Client: The target is a DUF4404 domain-containing protein from a Chthoniobacterales bacterium.

Target sequence: MRSIRRTEARSPTTMIEDRIEVIESTLVQAQNIPGDRKAELLKLVAELRSEVRKLAETHRDEASSIASFAEVSAHEVSRSQKNTQLAETALHGLHLSVQGLEESHPVIVGIVNRFATALSNMGL

Starting minibinder: DSEEEEEEEREATEAFIEVLEALAKGDKGELTEEEVEEIKEILEEVAERNPKLKHLVKVLINILSN

The two are predicted to dock like this:
């Protein structure tokens, strides 16, 4: 018997989608991000959403890790009093989440790298 | 078996992310010494089960120690 609400929080595509929504909401509400940079980040989130959704069809664990590290990264970068070590750790985890996908999934690797770079440039 | 290894790595990654999220919420100062030690033990197991996270585990353990 499956409940798509609580039990699904551990593994399913719904969890991945929820994390992407949180990333978008976090960046929209952030007060410390200049407007032109916020627009760039939100465009990358839209691209990330599309590619993570596709990746989840065949590489669910990788898609989940990408969404999770991206969420923590966006959260830490958007804080007014950020912890630089935690932000750097989350961004490093984001880079690791696409390790090994460079040849098979170059589009999502590119989007993740650009997103992480854009966040790093803002959160320091 | 490769399916079991993937599940262990997934579980380790999920545990790491839960710890990272807890620290990101700024709750380190609210942790008892016992909770800090328990989290460090979890992080050491994470590094064994998913060696890709080993460097990141060391960073989090250092944060918890200072």
């Amino acid at each position: 018997m499956r409940s798509i609400r609580r039990t699904e929080a551990r593994s399913p595509t719904t969890m991945i989608e929820d994390r992407i929504e949180v990333i978008e909401s976090t960046l929209v509400q952030a007060q410390n991000i200049p407007g032109d940079r916020k627009a760039e980040l939100l465009k990358l989130v839209a691209e990330l959403r599309s590619e993570v959704r596709k990746l989840a069809e065949t590489h669910r664990d990788e898609a989940s890790s990408i969404a999770s590290f991206a969420e923590v990264s966006a959260h830490e970068v958007s804080r007014s009093q950020k912890n630089t070590q935690l932000a750097e750790t989350a961004l490093h985890g984001l880079h690791l989440s696409v390790q090994g996908l460079e040849e098979s999934h170059p589009v999502i690797v590119g989007i993740v790298n650009r997103f992480a770079t854009a966040l790093s440039n803002m959160g320091l | 078996d490769s399916e079991e290894e993937e599940e262990e790595e997934r579980e380790a990654t999920e545990a790491f992310i839960e710890v990272l999220e807890a620290l990101a919420k700024g709750d380190k100062g609210e942790l008892t010494e016992e909770e800090v030690e328990e989290i460090k033990e979890i992080l050491e197991e994470v590094a064994e089960r998913n060696p890709k996270l080993k460097h990141l585990v060391k960073v989090l353990i250092n944060i918890l120690s200072n």

Consultant: Every structure and binding effect discussed here is computed, and none has been measured.

Client: The binder's Ala24, in helix 1, rests against target Glu76. What does p.Ala24Val do?

Consultant: This mutant is superior by the score and becomes the current lead. Val24 keeps that contact, adds target His75 and Leu86, and makes a backbone hydrogen bond to Arg79. The larger side chain probably fills spare room. Binder Lys25 also now reaches target Glu71 and His75.

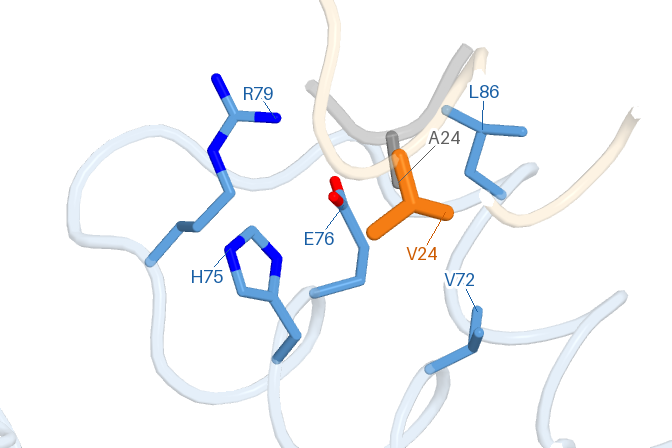
Position 24 with p.Ala24Val (old side chain gray, new orange) among target Val72, His75, Glu76, Arg79 and Leu86 (blue). These views use one predicted model apiece and draw its polar contacts as dashes; the text counts only contacts that most of the models share.

Client: Leu20, on the same helix, nestles against target Phe69, Val72 and Ala90. How about p.Leu20Ile?

Consultant: It is far inferior by the score, with no reliable placement on the target. Isoleucine is equally hydrophobic but branches nearer the backbone, so shape seems to matter here.

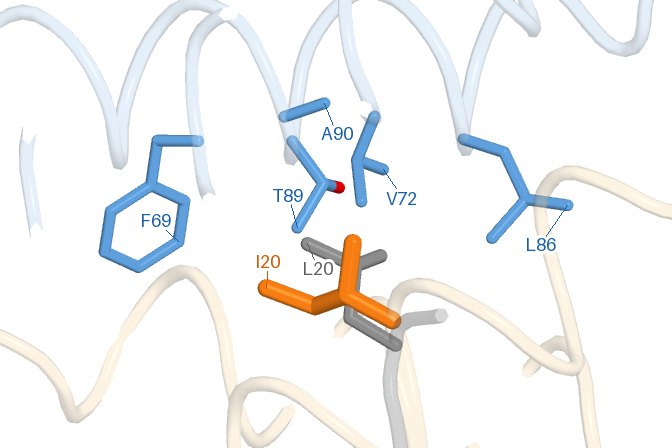
The p.Leu20Ile mutant laid onto the earlier pose, beside target Phe69, Val72 and Ala90.

Client: Ile17 touches target Ser68 and Phe69, while Ile63, in helix 3, touches Gln85 and Leu86. What follows from p.Ile17His with p.Ile63Thr?

Consultant: The pair scores as markedly inferior, and its docking is uncertain. Both hydrophobic contacts become more polar, and either could be responsible.

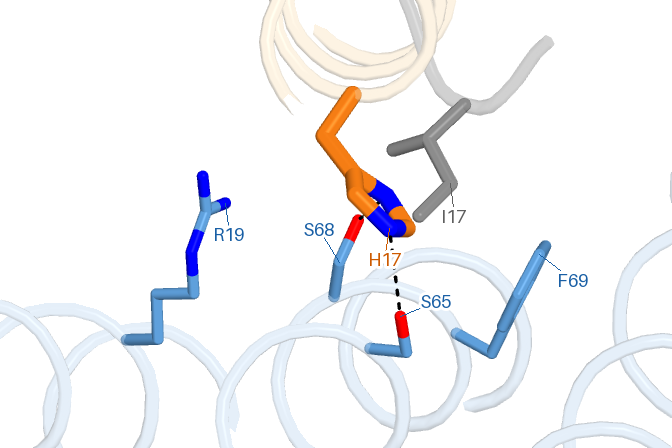
Substitution p.Ile17His near target Ser65, Ser68 and Phe69.

Client: Take p.Leu20Tyr with p.Leu56His. Leu20 sits on the target's Phe69 patch, and Leu56, in helix 3, on target Thr89 and His92.

Consultant: By the score, that is far inferior, without a dependable pose. Tyrosine may be too bulky for leucine's space, though histidine could also contribute.

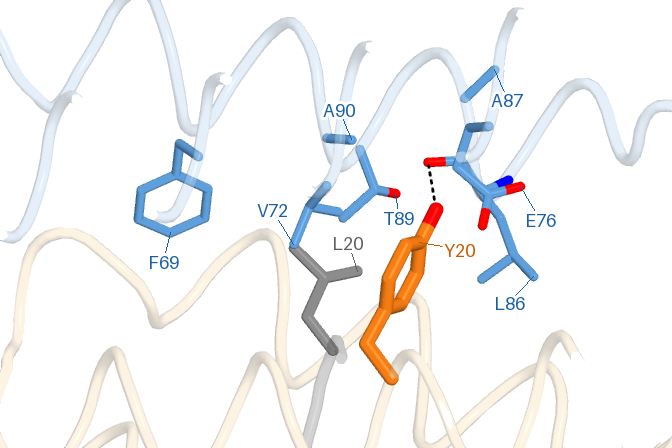
Substitution p.Leu20Tyr amid target Phe69, Val72, Leu86 and Ala90.

Client: And p.Ile17Met with p.Leu53Phe? Ile17 meets target Ser68 and Phe69; Leu53, in helix 3, only grazes target Leu96.

Consultant: This mutant is much inferior by the score, and no convincing complex emerges. Both replacements are hydrophobic, which suggests a problem of fit at one site or both.

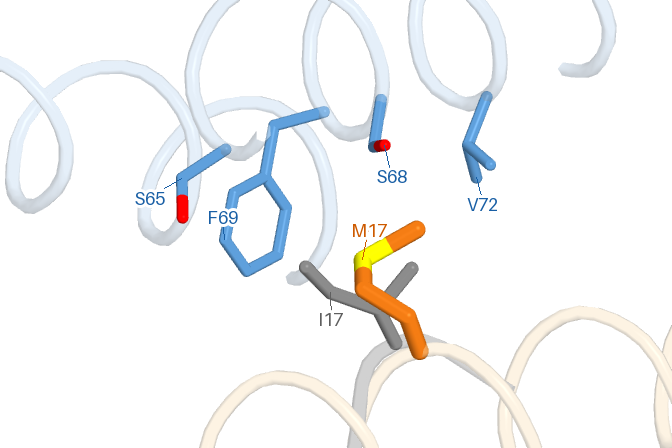
The p.Ile17Met side chain laid onto the earlier pose, near target Ser68 and Phe69.

Client: Neither Glu14 nor Glu18, in helix 1, has a lasting target contact. What about p.Glu14Lys with p.Glu18Asp?

Consultant: The score rates them superior, and both enter the current lead. Lys14 forms a salt bridge with target Asp61, Asp18 stays unengaged, and binder Leu23 loses target Leu86. A positive charge replacing a negative one near Asp61 plausibly helps, though the substitutions are not separated.

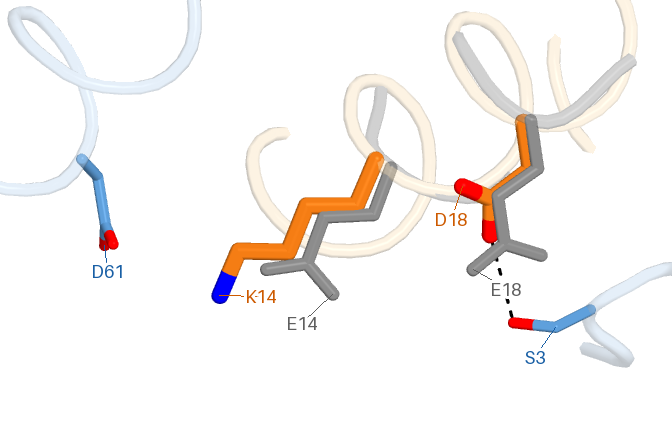
Substitutions p.Glu14Lys and p.Glu18Asp with target Ser3 and Asp61.

Client: Consider p.Leu20Pro with p.Glu45Gln. Leu20 contacts target Phe69, Val72 and Ala90; Glu45, in helix 2, has no regular target partner.

Consultant: The result is far inferior by the score, with the binder's position unresolved. Proline is the likelier cause, since it disrupts helices and removes leucine's reach.

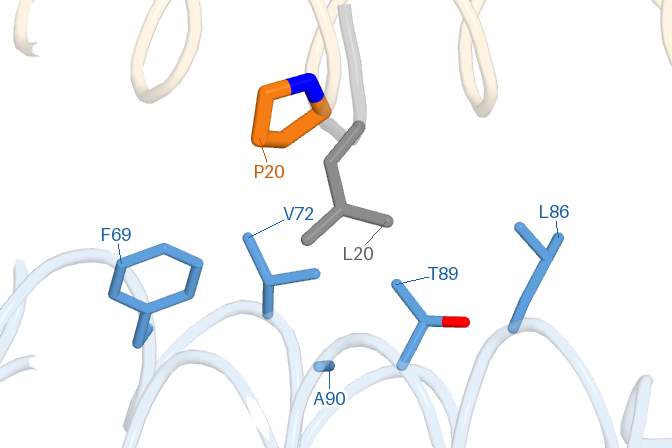
The p.Leu20Pro side chain laid onto the earlier pose, facing target Phe69, Val72 and Ala90.

Client: Phe16 leans on target Phe69. Lys25 pairs with target Glu71 and touches His75, but lies near the like-charged Arg19. How do p.Phe16His and p.Lys25Leu fare?

Consultant: They are heavily inferior by the score and yield no trustworthy pose. Weaker aromatic packing or the missing salt bridge might explain it.

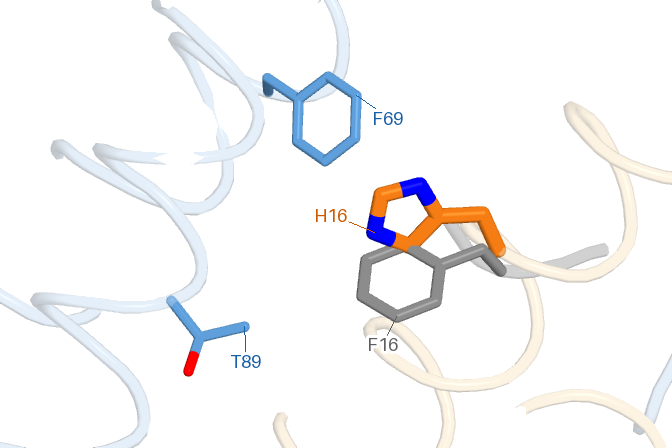
The p.Phe16His side chain laid onto the earlier pose, with target Phe69 and Thr89.

Client: Lys14 bridges to target Asp61, and Arg49, in helix 2, holds no steady contact. What of p.Lys14Met with p.Arg49Leu?

Consultant: That mutant is inferior by the score. Neither new residue engages the target, and binder Leu60 and Ile63 lose target Thr89 and Gln85, respectively. The result fits a useful charge at 14, without isolating it.

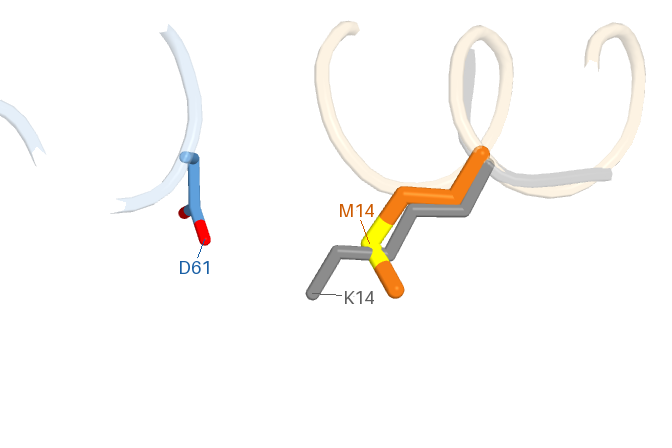
Substitution p.Lys14Met near target Asp61.

Client: What happens with p.Lys25Arg and p.Leu60Tyr? Lys25 meets target Glu71 and His75, and Leu60, in helix 3, lies against target Thr89.

Consultant: The score puts this pair down as far inferior, and its placement is doubtful. Arginine preserves the charge, so crowding by tyrosine seems the stronger suspect.

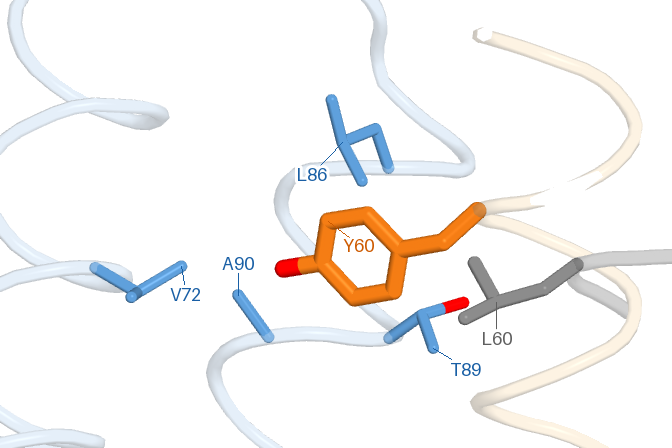
Substitution p.Leu60Tyr beside target Leu86, Thr89 and Ala90.

Client: And p.Glu11Gln with p.Leu60Phe? Glu11, in helix 1, is free of steady target contacts, while Leu60 has target Thr89.

Consultant: Again far inferior by the score, with no settled pose. Both mutants with a ring at 60 fare badly, hinting that leucine's shape suits it better, although each carries another substitution.

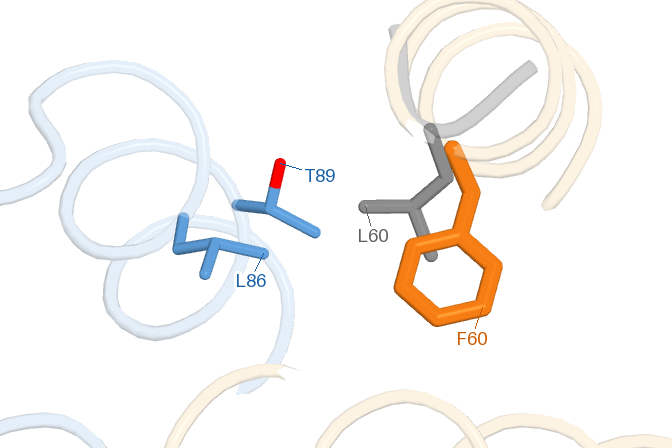
Substitution p.Leu60Phe beside target Leu86 and Thr89.

Client: Now p.Lys25Tyr with p.Ile39Met. Lys25 sits by target Glu71, His75 and Arg19; Ile39, in helix 2, makes no consistent target contact.

Consultant: This one is superior by the score, so both carry into the current lead. Tyr25 hydrogen-bonds to target Glu71 and lies against it and His75. Met39 and binder Ile42 reach target Ile4, binder Leu23 regains Leu86, and Val24 lets go of Glu76. Added packing and less repulsion from Arg19 may both help; the credit cannot be divided.

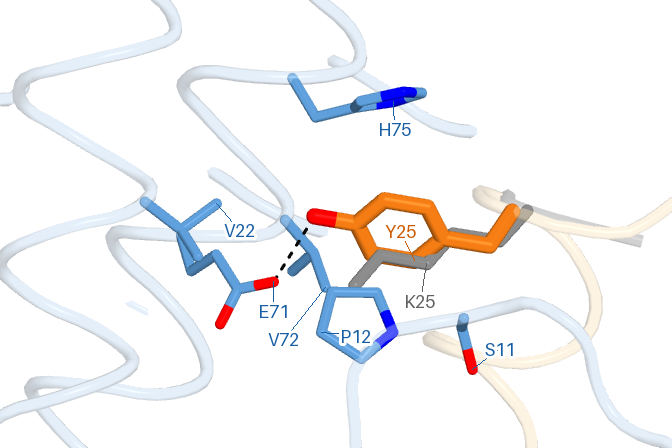
Substitution p.Lys25Tyr with target Val22, Glu71, Val72 and His75.

Client: Leu60 rests on target Thr89. What does p.Leu60Glu do alone?

Consultant: It proves far inferior by the score. Glu60 scarcely reaches Thr89, and binder Met39 and Ile42 lose target Ile4. Given the aromatic mutants too, this site appears to want a medium-sized hydrophobic side chain.

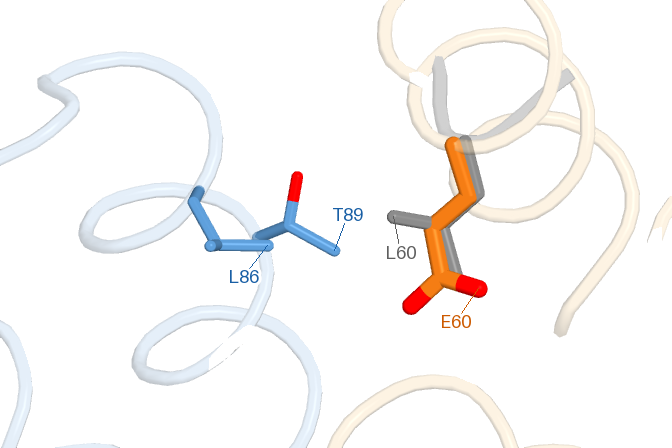
Substitution p.Leu60Glu near target Leu86 and Thr89.

Client: Ile63 touches target Gln85 and Leu86. How does p.Ile63Leu compare?

Consultant: It is about level by the score, and the current lead stands. Leu63 keeps both partners, so either branching pattern seems to fit.

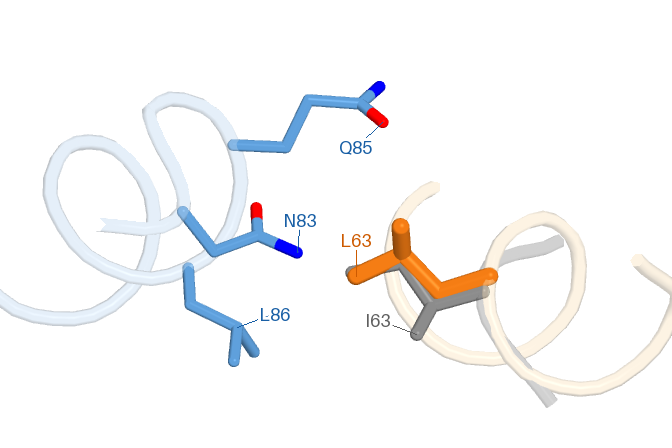
Substitution p.Ile63Leu with target Asn83, Gln85 and Leu86.

Client: Arg10, in helix 1, lies against target Asp61 in a salt bridge. Lys58, in helix 3, has no stable target contact. What about p.Arg10Lys with p.Lys58Glu?

Consultant: The score is essentially unchanged, so neither is kept. Lys10 preserves the packing and the bridge, while Glu58 remains unengaged, which probably makes its charge reversal harmless.

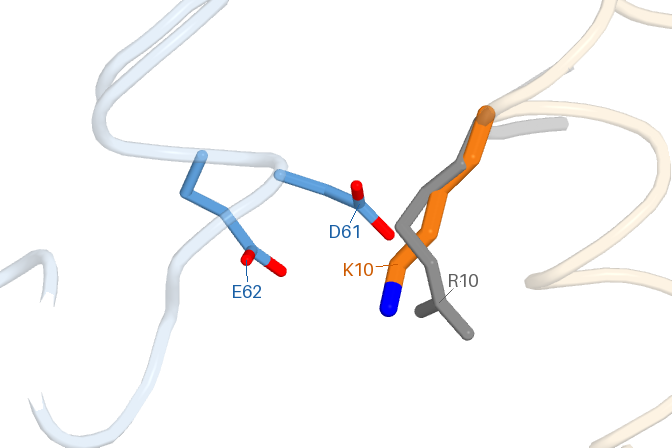
Substitution p.Arg10Lys by target Asp61 and Glu62.

Client: Glu21 bridges to target Arg19 and touches Val72, close to the like-charged Glu71. Leu56 contacts target Thr89 and His92. What comes of p.Glu21Ser with p.Leu56Tyr?

Consultant: Together they are inferior by the score. Ser21 loses the bridge and only brushes Val72; Tyr56 keeps leucine's partners and hydrogen-bonds to His92. The binder shifts, gaining contacts at target Phe69, Thr89 and Gln85 but losing Ile4 and Leu60's hold on Thr89. The gains apparently fail to offset the losses.

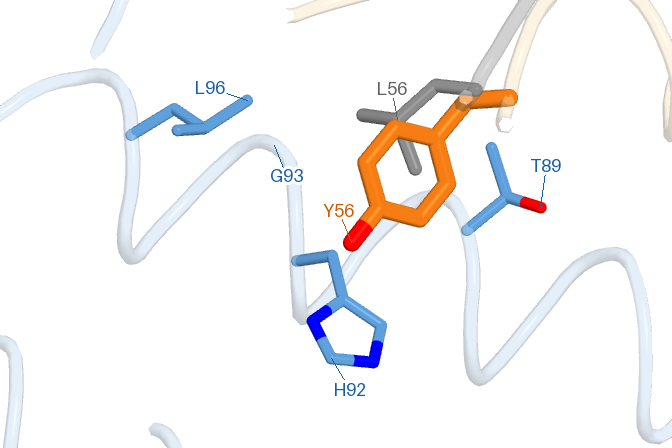
Substitution p.Leu56Tyr with target Thr89, His92, Gly93 and Leu96.

Client: Suppose p.Arg10Lys joins p.Ile63Leu, where the old residues meet target Asp61 and the Gln85–Leu86 patch, respectively?

Consultant: The mutant is comparable by the score and is not adopted. Both residues keep their partners, as conservative replacements often do.

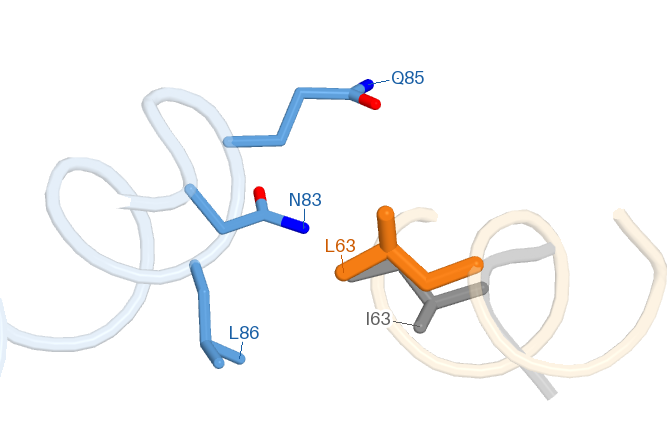
Substitution p.Ile63Leu beside target Gln85 and Leu86.

Client: And p.Arg10Lys alone, at that salt bridge with target Asp61?

Consultant: It makes no appreciable difference to the score, and Arg10 stays. Lysine keeps the bridge, suggesting that either positive side chain serves.

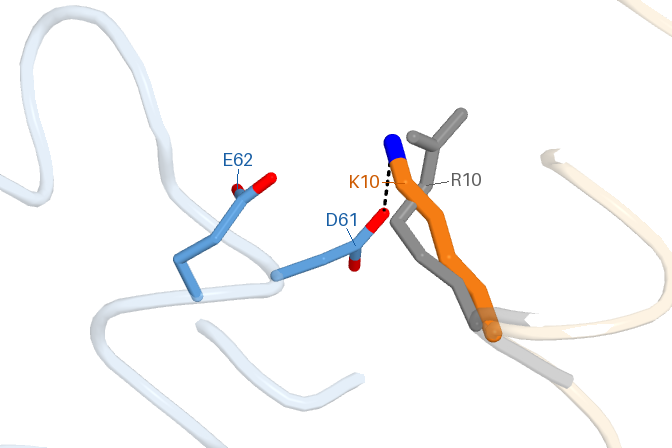
Substitution p.Arg10Lys facing target Asp61 and Glu62.

Client: Which design is best overall?

Consultant: The current lead, carrying p.Glu14Lys, p.Glu18Asp, p.Ala24Val, p.Lys25Tyr and p.Ile39Met. It is far superior to the start by the score, with a confidently predicted interface.

Final sequence: DSEEEEEEEREATKAFIDVLEALVYGDKGELTEEEVEEMKEILEEVAERNPKLKHLVKVLINILSN

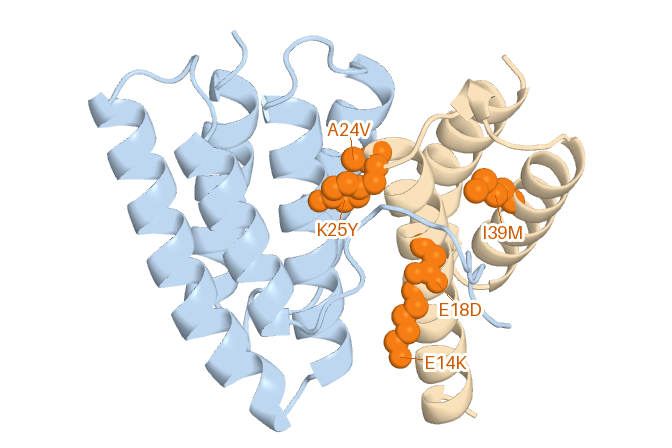
The final complex, with target pale blue, binder pale orange and side chains changed from the start as orange spheres.

Client: What does this target want from a binder?

Consultant: The predictions favor a closely fitted hydrophobic center: binder Phe16, Ile17 and Leu20 around target Phe69, with Leu56 and Leu60 on target Thr89. Leucine at 20 and 60 has the firmest support, from single substitutions. Isoleucine or leucine suits 63, and valine outdoes alanine at 24.

Around that center, they favor positive residues at 10 and 14 for target Asp61, Glu21 for Arg19, Tyr25 for Glu71 and His75, and Met39 for Ile4, although the evidence for 14, 21, 25 and 39 comes from paired substitutions. They disfavor isoleucine at 20 and negative charge at 60, and probably also rings at either site, proline at 20 and more polar residues elsewhere in the center.